A nanobody against eukaryotic translation elongation factor 1 beta 2

Target sequence: MGFGDLKTPAGLKVLNEFLADKSYIEGYVPSQADVAVFDALSGAPPTDLCHALRWYNHIKSYQKEKAR

Starting nanobody (VHH): QVQLVESGGGSVQAGGSLRLSCAASGYSVSTLNMGWFRQAPGKEREGVAALQPFFGTIYYADSVKGRFTVSLDNAKNTVYLQMNSLKPEDTALYYCAASDRLFRPTGSPDTYAYWGQGTQVTVSA

Co-folded model of the target and the binder:
């Protein structure tokens, strides 16, 4: 599945459109595909890319928050 | 599809050390749930150590805490199990296992889909 360069606006728009009707990158459960795409991003998507932002925050919620 | 190849097994006297390696292909070890399991003759397979870097925590069985350390090398796409202060009770066939699902690591083998062939560790008194 190709989104182009996820460090560009074009790639983020493709990702956003892909996620419009999906909760996860691959299949119906969180997987290594979500981790791989999450790690390729520089940070949270812009707020106007609402599906990508929703997905990003959901996957981020799996990370362990560590203050130190 | 993930393929796993273990190496580093062998025979050692009690008190000795061994380092097991698990080379993975297909996916990066940093995106997978990875685990080390062992099975002695006549016993059920048990979890030894497991990790998923995204969570930042590592599972160790109580019987190996302080003696075994799991780590990974992203450049070689390899996971290691450093085994120190080995005891005869550690004698077993050691397996590397992986899952492309995302979960907090535990010692349960049921959540892992991909398995290596195993590498024998024998610790003599």

The site on the elongation factor is largely helical. Target Q32, V35, A36, F38 and D39 form one part and I59, S61 and Y62 another, bordered by loop residues V29, P30, S31 and Q63. The binder meets it with all three recognition loops, CDR1, CDR2 and CDR3. Numbering runs sequentially along each chain and follows no antibody scheme.

All structures and outcomes are computed, not measured by experiment. Each round makes substitutions in the parent, the best design so far, and they are carried forward only if the variant ranks above it.

Round 1. Y27L, F55Y and R104I alter binder residues that respectively rest on target Q32, rest on Y62, and graze Y62 and K64. In the model, they render the binder less sticky toward the target. No reliable pose emerges, so the new contacts are unknown and the cause is unclear.

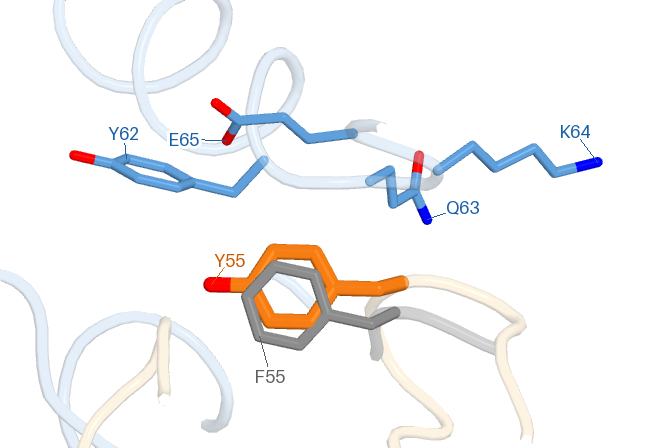
F55Y near target Y62, Q63, K64 and E65, with the old side chain gray, the new one orange and target residues blue. These views use one predicted model apiece and draw its polar contacts as dashes; only those that persist from model to model count as bonds in the text.

Round 2. T31K comes with S99N and G107L. Of the old residues, only T31 has steady contacts, hydrogen-bonding to target Q32 and packing against Q32, V35 and A36. The expected effect on affinity is detrimental. The binder cannot be placed with confidence; lysine may be a poor match for the small nonpolar patch.

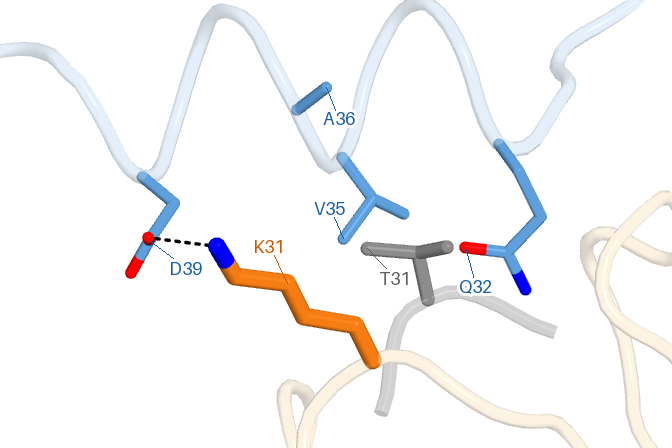
T31K beside target Q32, V35, A36 and D39.

Round 3. The substitutions are L32I, R101G and L102I. Binder L32 touches target Q32, and R101 brushes target P30 and S31. Binder L102 shares a backbone hydrogen bond with target P30 and lies against P30, S31, V35 and Y62. The variant shows reduced predicted binding. Its pose is uncertain, though glycine could loosen CDR3, and isoleucine, branched nearer the backbone, could fit less well than leucine.

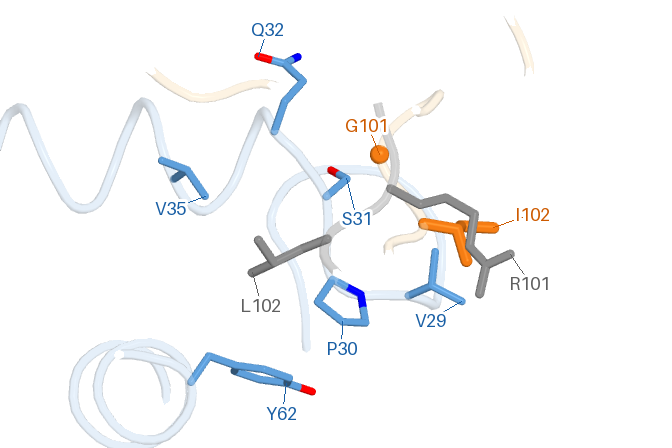
L102I and R101G laid onto the parent's pose, near target V29, P30, S31 and Y62.

Round 4. S30R, T31L and P105L change a serine that skims target V35, the threonine bonded to target Q32, and a proline without steady contact. Their computed effect on binding is unfavorable. No dependable complex results; leucine's inability to form a side-chain hydrogen bond may contribute.

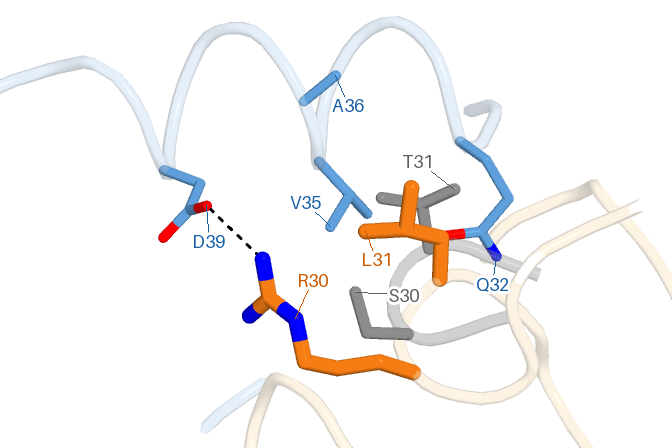
T31L and S30R beside target Q32, V35, A36 and D39.

Round 5. Y27H, F54L and D100T come together. Binder F54 nestles among target V35, F38, I59, Y62 and Q63, while Y27 and D100 meet target Q32, the latter through a backbone hydrogen bond. The predicted verdict is a loss. The new contacts are unresolved, but leucine may cover this largely hydrophobic surface less fully than a ring.

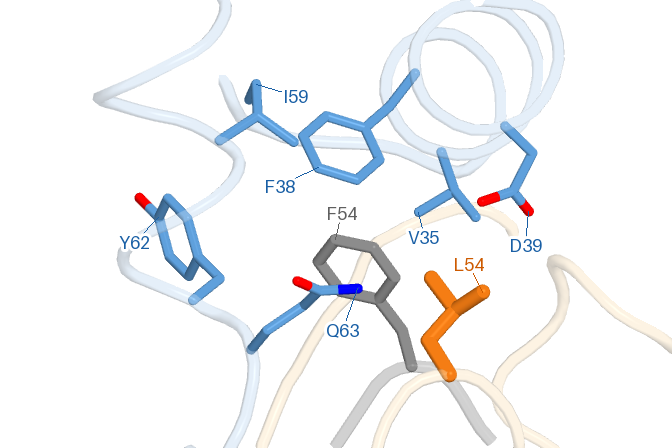
F54L laid onto the parent's pose, among target V35, F38, I59 and Y62.

Round 6. F54Y and L102Y replace two residues lying against target V35 and Y62, and R104S shortens one at the interface's edge. They are predicted to render the binder less sticky. No clear pose is found; the added hydroxyls may be costly to bury.

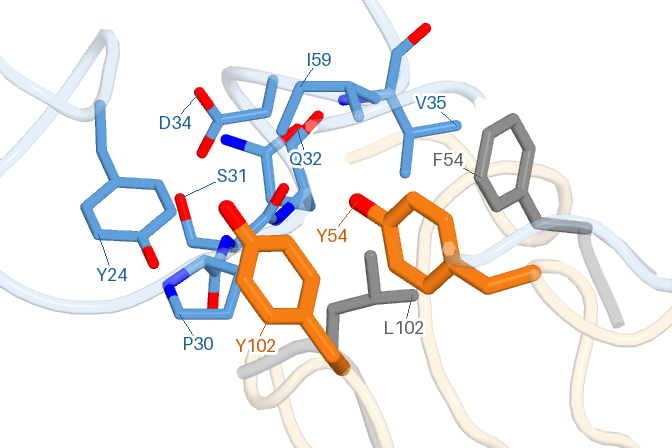
L102Y and F54Y laid onto the parent's pose, near target P30, V35 and I59.

Round 7. Y27H and F54L recur, now with R104F, affecting contacts with target Q32, the hydrophobic surface and, lightly, Y62 and K64. The modelled effect on affinity is detrimental. Placement is again uncertain. Together with round 5, this casts suspicion on the shared pair without separating its members.

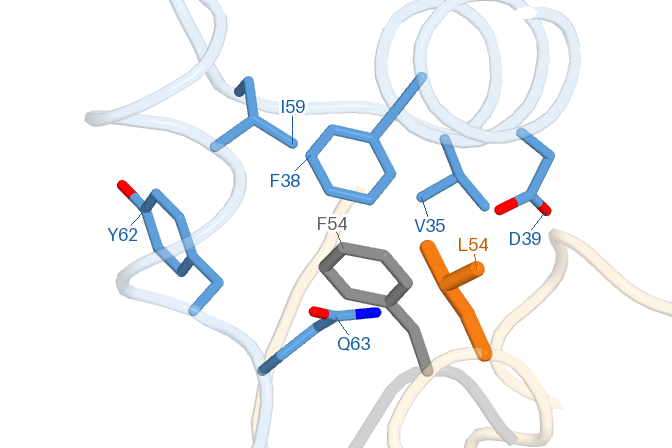
F54L overlaid on the parent's pose, with target V35, F38, Y62 and Q63.

Round 8. Y27E and L32I alter two neighbors of target Q32, while L102T alters the leucine spanning target P30 and Y62. The variant shows reduced binding in the prediction. It has no trustworthy pose, although threonine plausibly lacks leucine's nonpolar reach.

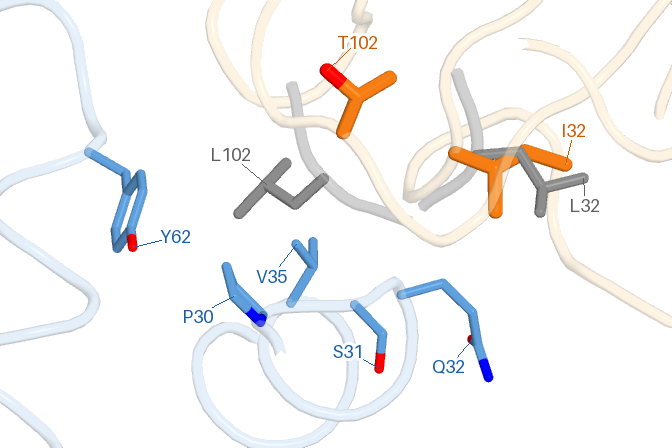
L102T and L32I laid onto the parent's pose, near target P30, Q32 and Y62.

Round 9. T31K, T57V and T106G replace three threonines: one bonded to target Q32, one against target K64, and one with no steady partner. The expected effect on binding is unfavorable. No contacts can be assigned; T31K, shared with round 2, is a suspect but is not isolated.

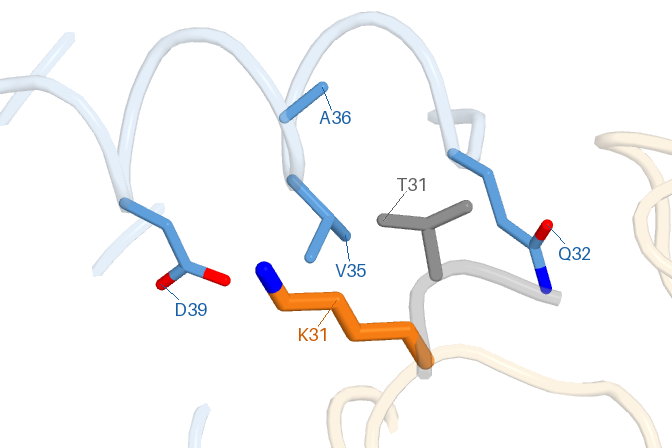
T31K with target Q32, V35, A36 and D39.

Round 10. F55P removes a ring from target Y62, while D100E and L102K change the residues whose backbones bond to target Q32 and P30. The computed verdict is a loss. The pose is undetermined; proline may distort CDR2, and lysine may bring charge into nonpolar surroundings.

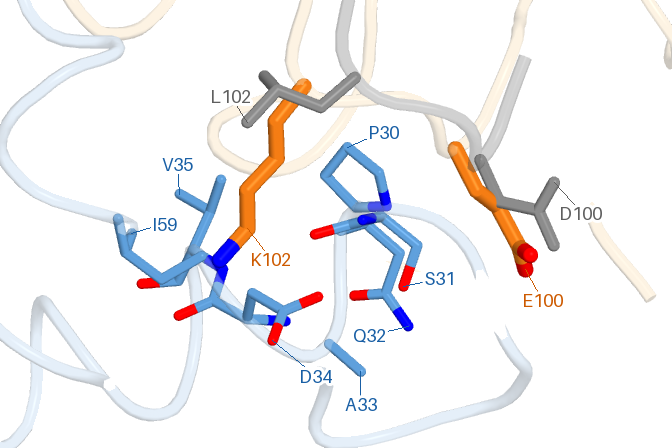
L102K and D100E laid onto the parent's pose, near target P30, Q32, D34 and V35.

Round 11. Y27R and L32V change residues against target Q32, and F54S changes the ring against target V35, F38 and I59. The model renders this binder less sticky. No firm pose appears, but serine would probably leave much of the hydrophobic surface uncovered.

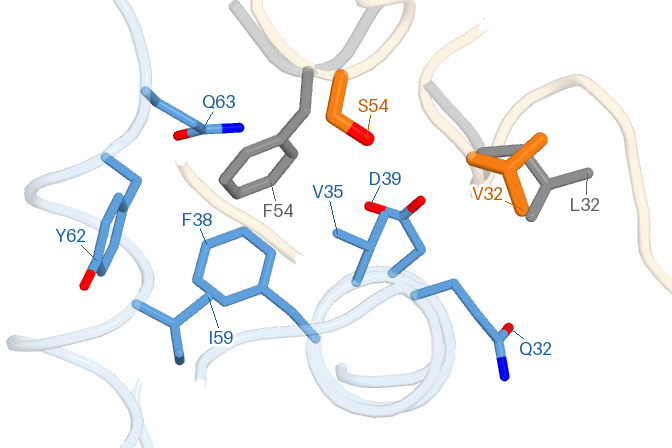
F54S and L32V laid onto the parent's pose, near target Q32, V35, F38 and I59.

Round 12. Y27G, S30T and D100S alter the ring on target Q32, the light contact with V35, and the residue backbone-bonded to Q32. The predicted effect on affinity is strongly beneficial, and this variant becomes the parent. G27 has no steady contact, T30 still skims target V35, and S100 keeps the backbone bond. Binder F54 gains a backbone hydrogen bond to target Q63, while L102 loses its packing against target Y62. Less bulk and charge around target Q32 may let the loops settle better, though no single substitution can take the credit.

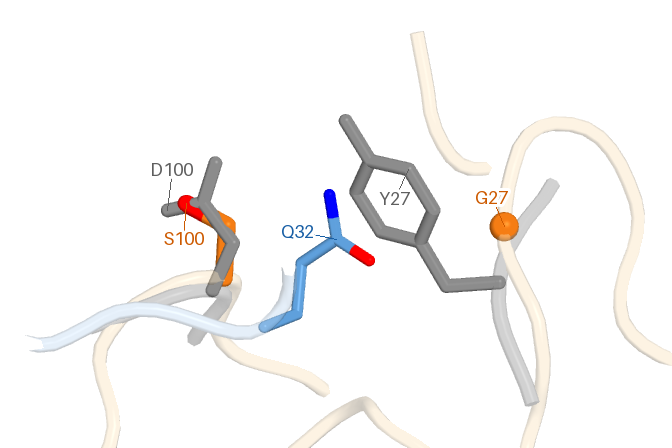
D100S and Y27G around target Q32.

Round 13. T31I and S100G change both hydrogen-bond partners of target Q32, and F55Q replaces a ring now against target Y62 and Q63. The variant shows greatly reduced predicted binding. No reliable pose remains; losing a hydrogen-bonding side chain, an aromatic contact and some loop rigidity could all contribute.

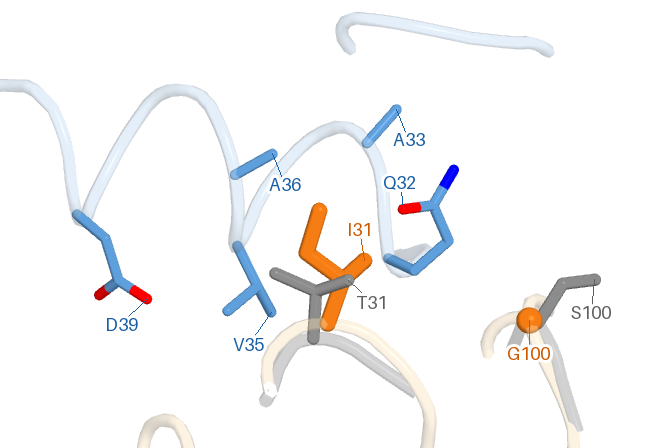
T31I and S100G laid onto the parent's pose, near target Q32, V35 and A36.

Round 14. G27Y and F103G alter residues without steady target contact, while T31L replaces the threonine on target Q32, V35 and A36. The computed effect on binding is strongly unfavorable. The complex is poorly defined. Restoring tyrosine may undo part of round 12, and binder F103 may support its loop from within.

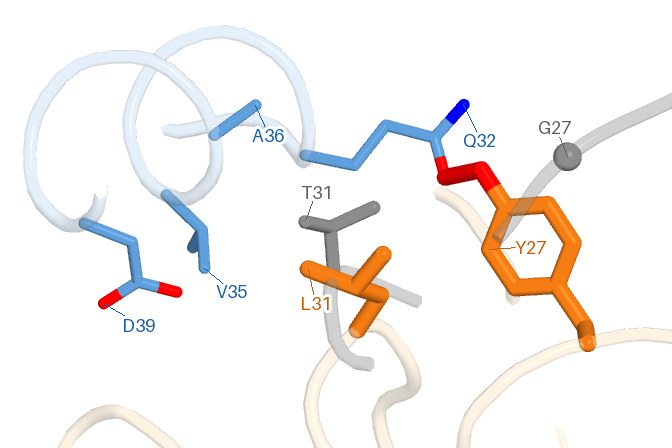
T31L and G27Y beside target Q32, V35, A36 and D39.

Round 15. T31Y replaces that same threonine, alongside T57L and R101I. In this parent, T57 has no steady contact and R101 lies against target V29. The predicted verdict is a gain, and all three substitutions are kept. Y31 retains the packing, reaches target D39 and hydrogen-bonds there instead of to Q32. I101 stays on target V29, and L57 grazes target Y62. Binder F54 gains contact with target D39 but loses I59, Y62 and the Q63 bond, while binder F55 adds target V35 and F38. Tyrosine plausibly suits a nonpolar patch with a carboxylate at its edge, though the other changes may share the credit.

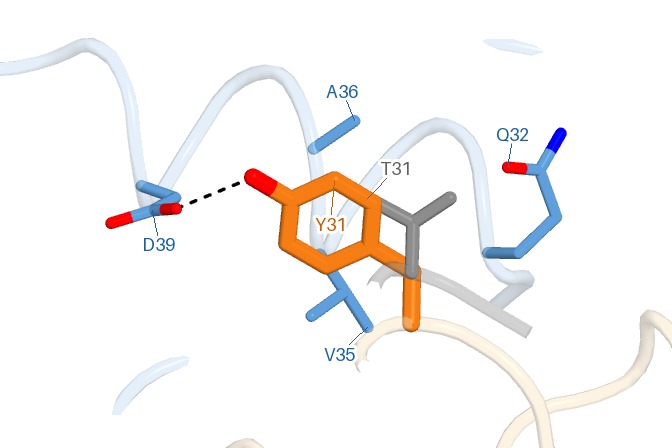
T31Y beside target Q32, V35, A36 and D39.

Round 16. Y31R, S100D and I101K put charges at positions contacting target D39, Q32 and V29, respectively. They are predicted to render the binder far less sticky. R31 forms a salt bridge with target D39, but both it and binder L32 lose their packing against target Q32. D100 and K101 preserve the earlier contacts. The ion pair apparently cannot offset the lost packing or the cost of stripping water from the new charges.

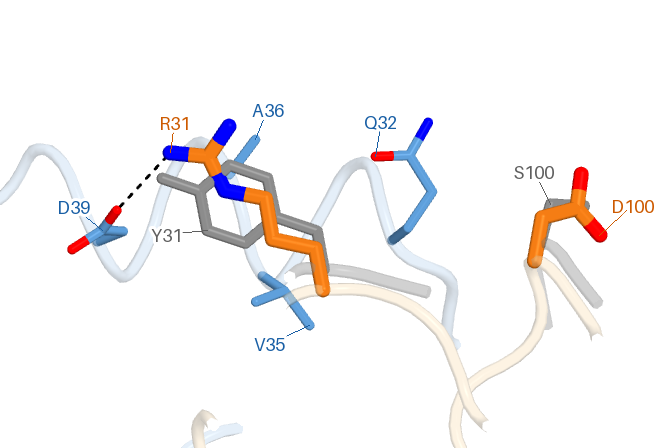
Y31R and S100D beside target Q32, V35, A36 and D39.

Round 17. L32Q, L57M and L102I replace three leucines: one against target Q32, one grazing Y62, and one on P30, S31, V35 and Y62. The expected effect on affinity is strongly detrimental. The binder's new glutamine scarcely reaches target Q32, and F55 loses target F38, although M57 rests on target Y62 and I102 keeps leucine's contacts. The weakened packing is a likely cause, but a subtler misfit of isoleucine remains possible.

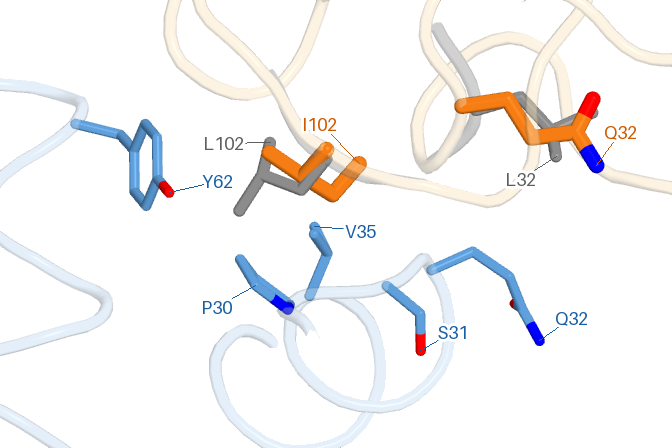
L102I and L32Q near target P30, S31, Q32, V35 and Y62.

Round 18. Y31L, I101R and T106S change the tyrosine spanning target Q32 and D39, the isoleucine on target V29, and a threonine without steady contact. The variant shows reduced modelled binding. L31 keeps only target V35 and A36, R101 still meets target V29, and S106 has no steady partner. The loss of tyrosine's reach and hydrogen bond is the simplest inference.

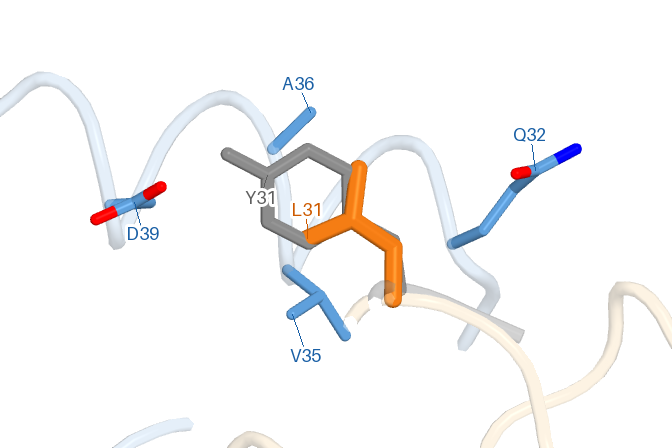
Y31L beside target Q32, V35, A36 and D39.

The best design comes from round 15 and carries Y27G, S30T, T31Y, T57L, D100S and R101I. It ranks far above the start, and its predicted interface is moderately confident.

Final sequence: QVQLVESGGGSVQAGGSLRLSCAASGGSVTYLNMGWFRQAPGKEREGVAALQPFFGLIYYADSVKGRFTVSLDNAKNTVYLQMNSLKPEDTALYYCAASSILFRPTGSPDTYAYWGQGTQVTVSA

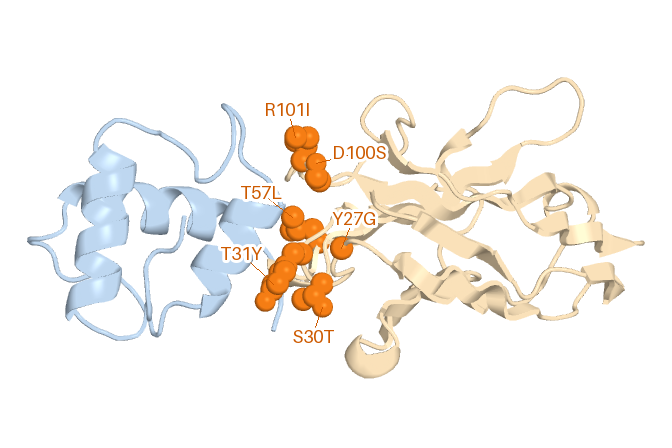
The final complex, with the target pale blue, the binder pale orange and side chains that differ from the start as orange spheres.

The predictions favor a binder that covers the hydrophobic surface around target V35 and hydrogen-bonds along its rim. In CDR1, that means tyrosine at 31, reaching target D39, and leucine at 32, against target Q32, with glycine at 27. In CDR2, phenylalanines at 54 and 55 together cover target V35, F38, I59 and Y62. In CDR3, a small neutral serine at 100 and leucine at 102 bond through their backbones to target Q32 and P30. Isoleucine at 101 offers nonpolar surface to target V29, and arginine at 104 bonds to the backbone of target S61 and Y62.

The predictions disfavor variants with basic or purely aliphatic residues at binder position 31, acidic residues at 100, or replacements for L32, F54, F55, L102 or R104. Because the substitutions always come in groups, each of these preferences is an inference.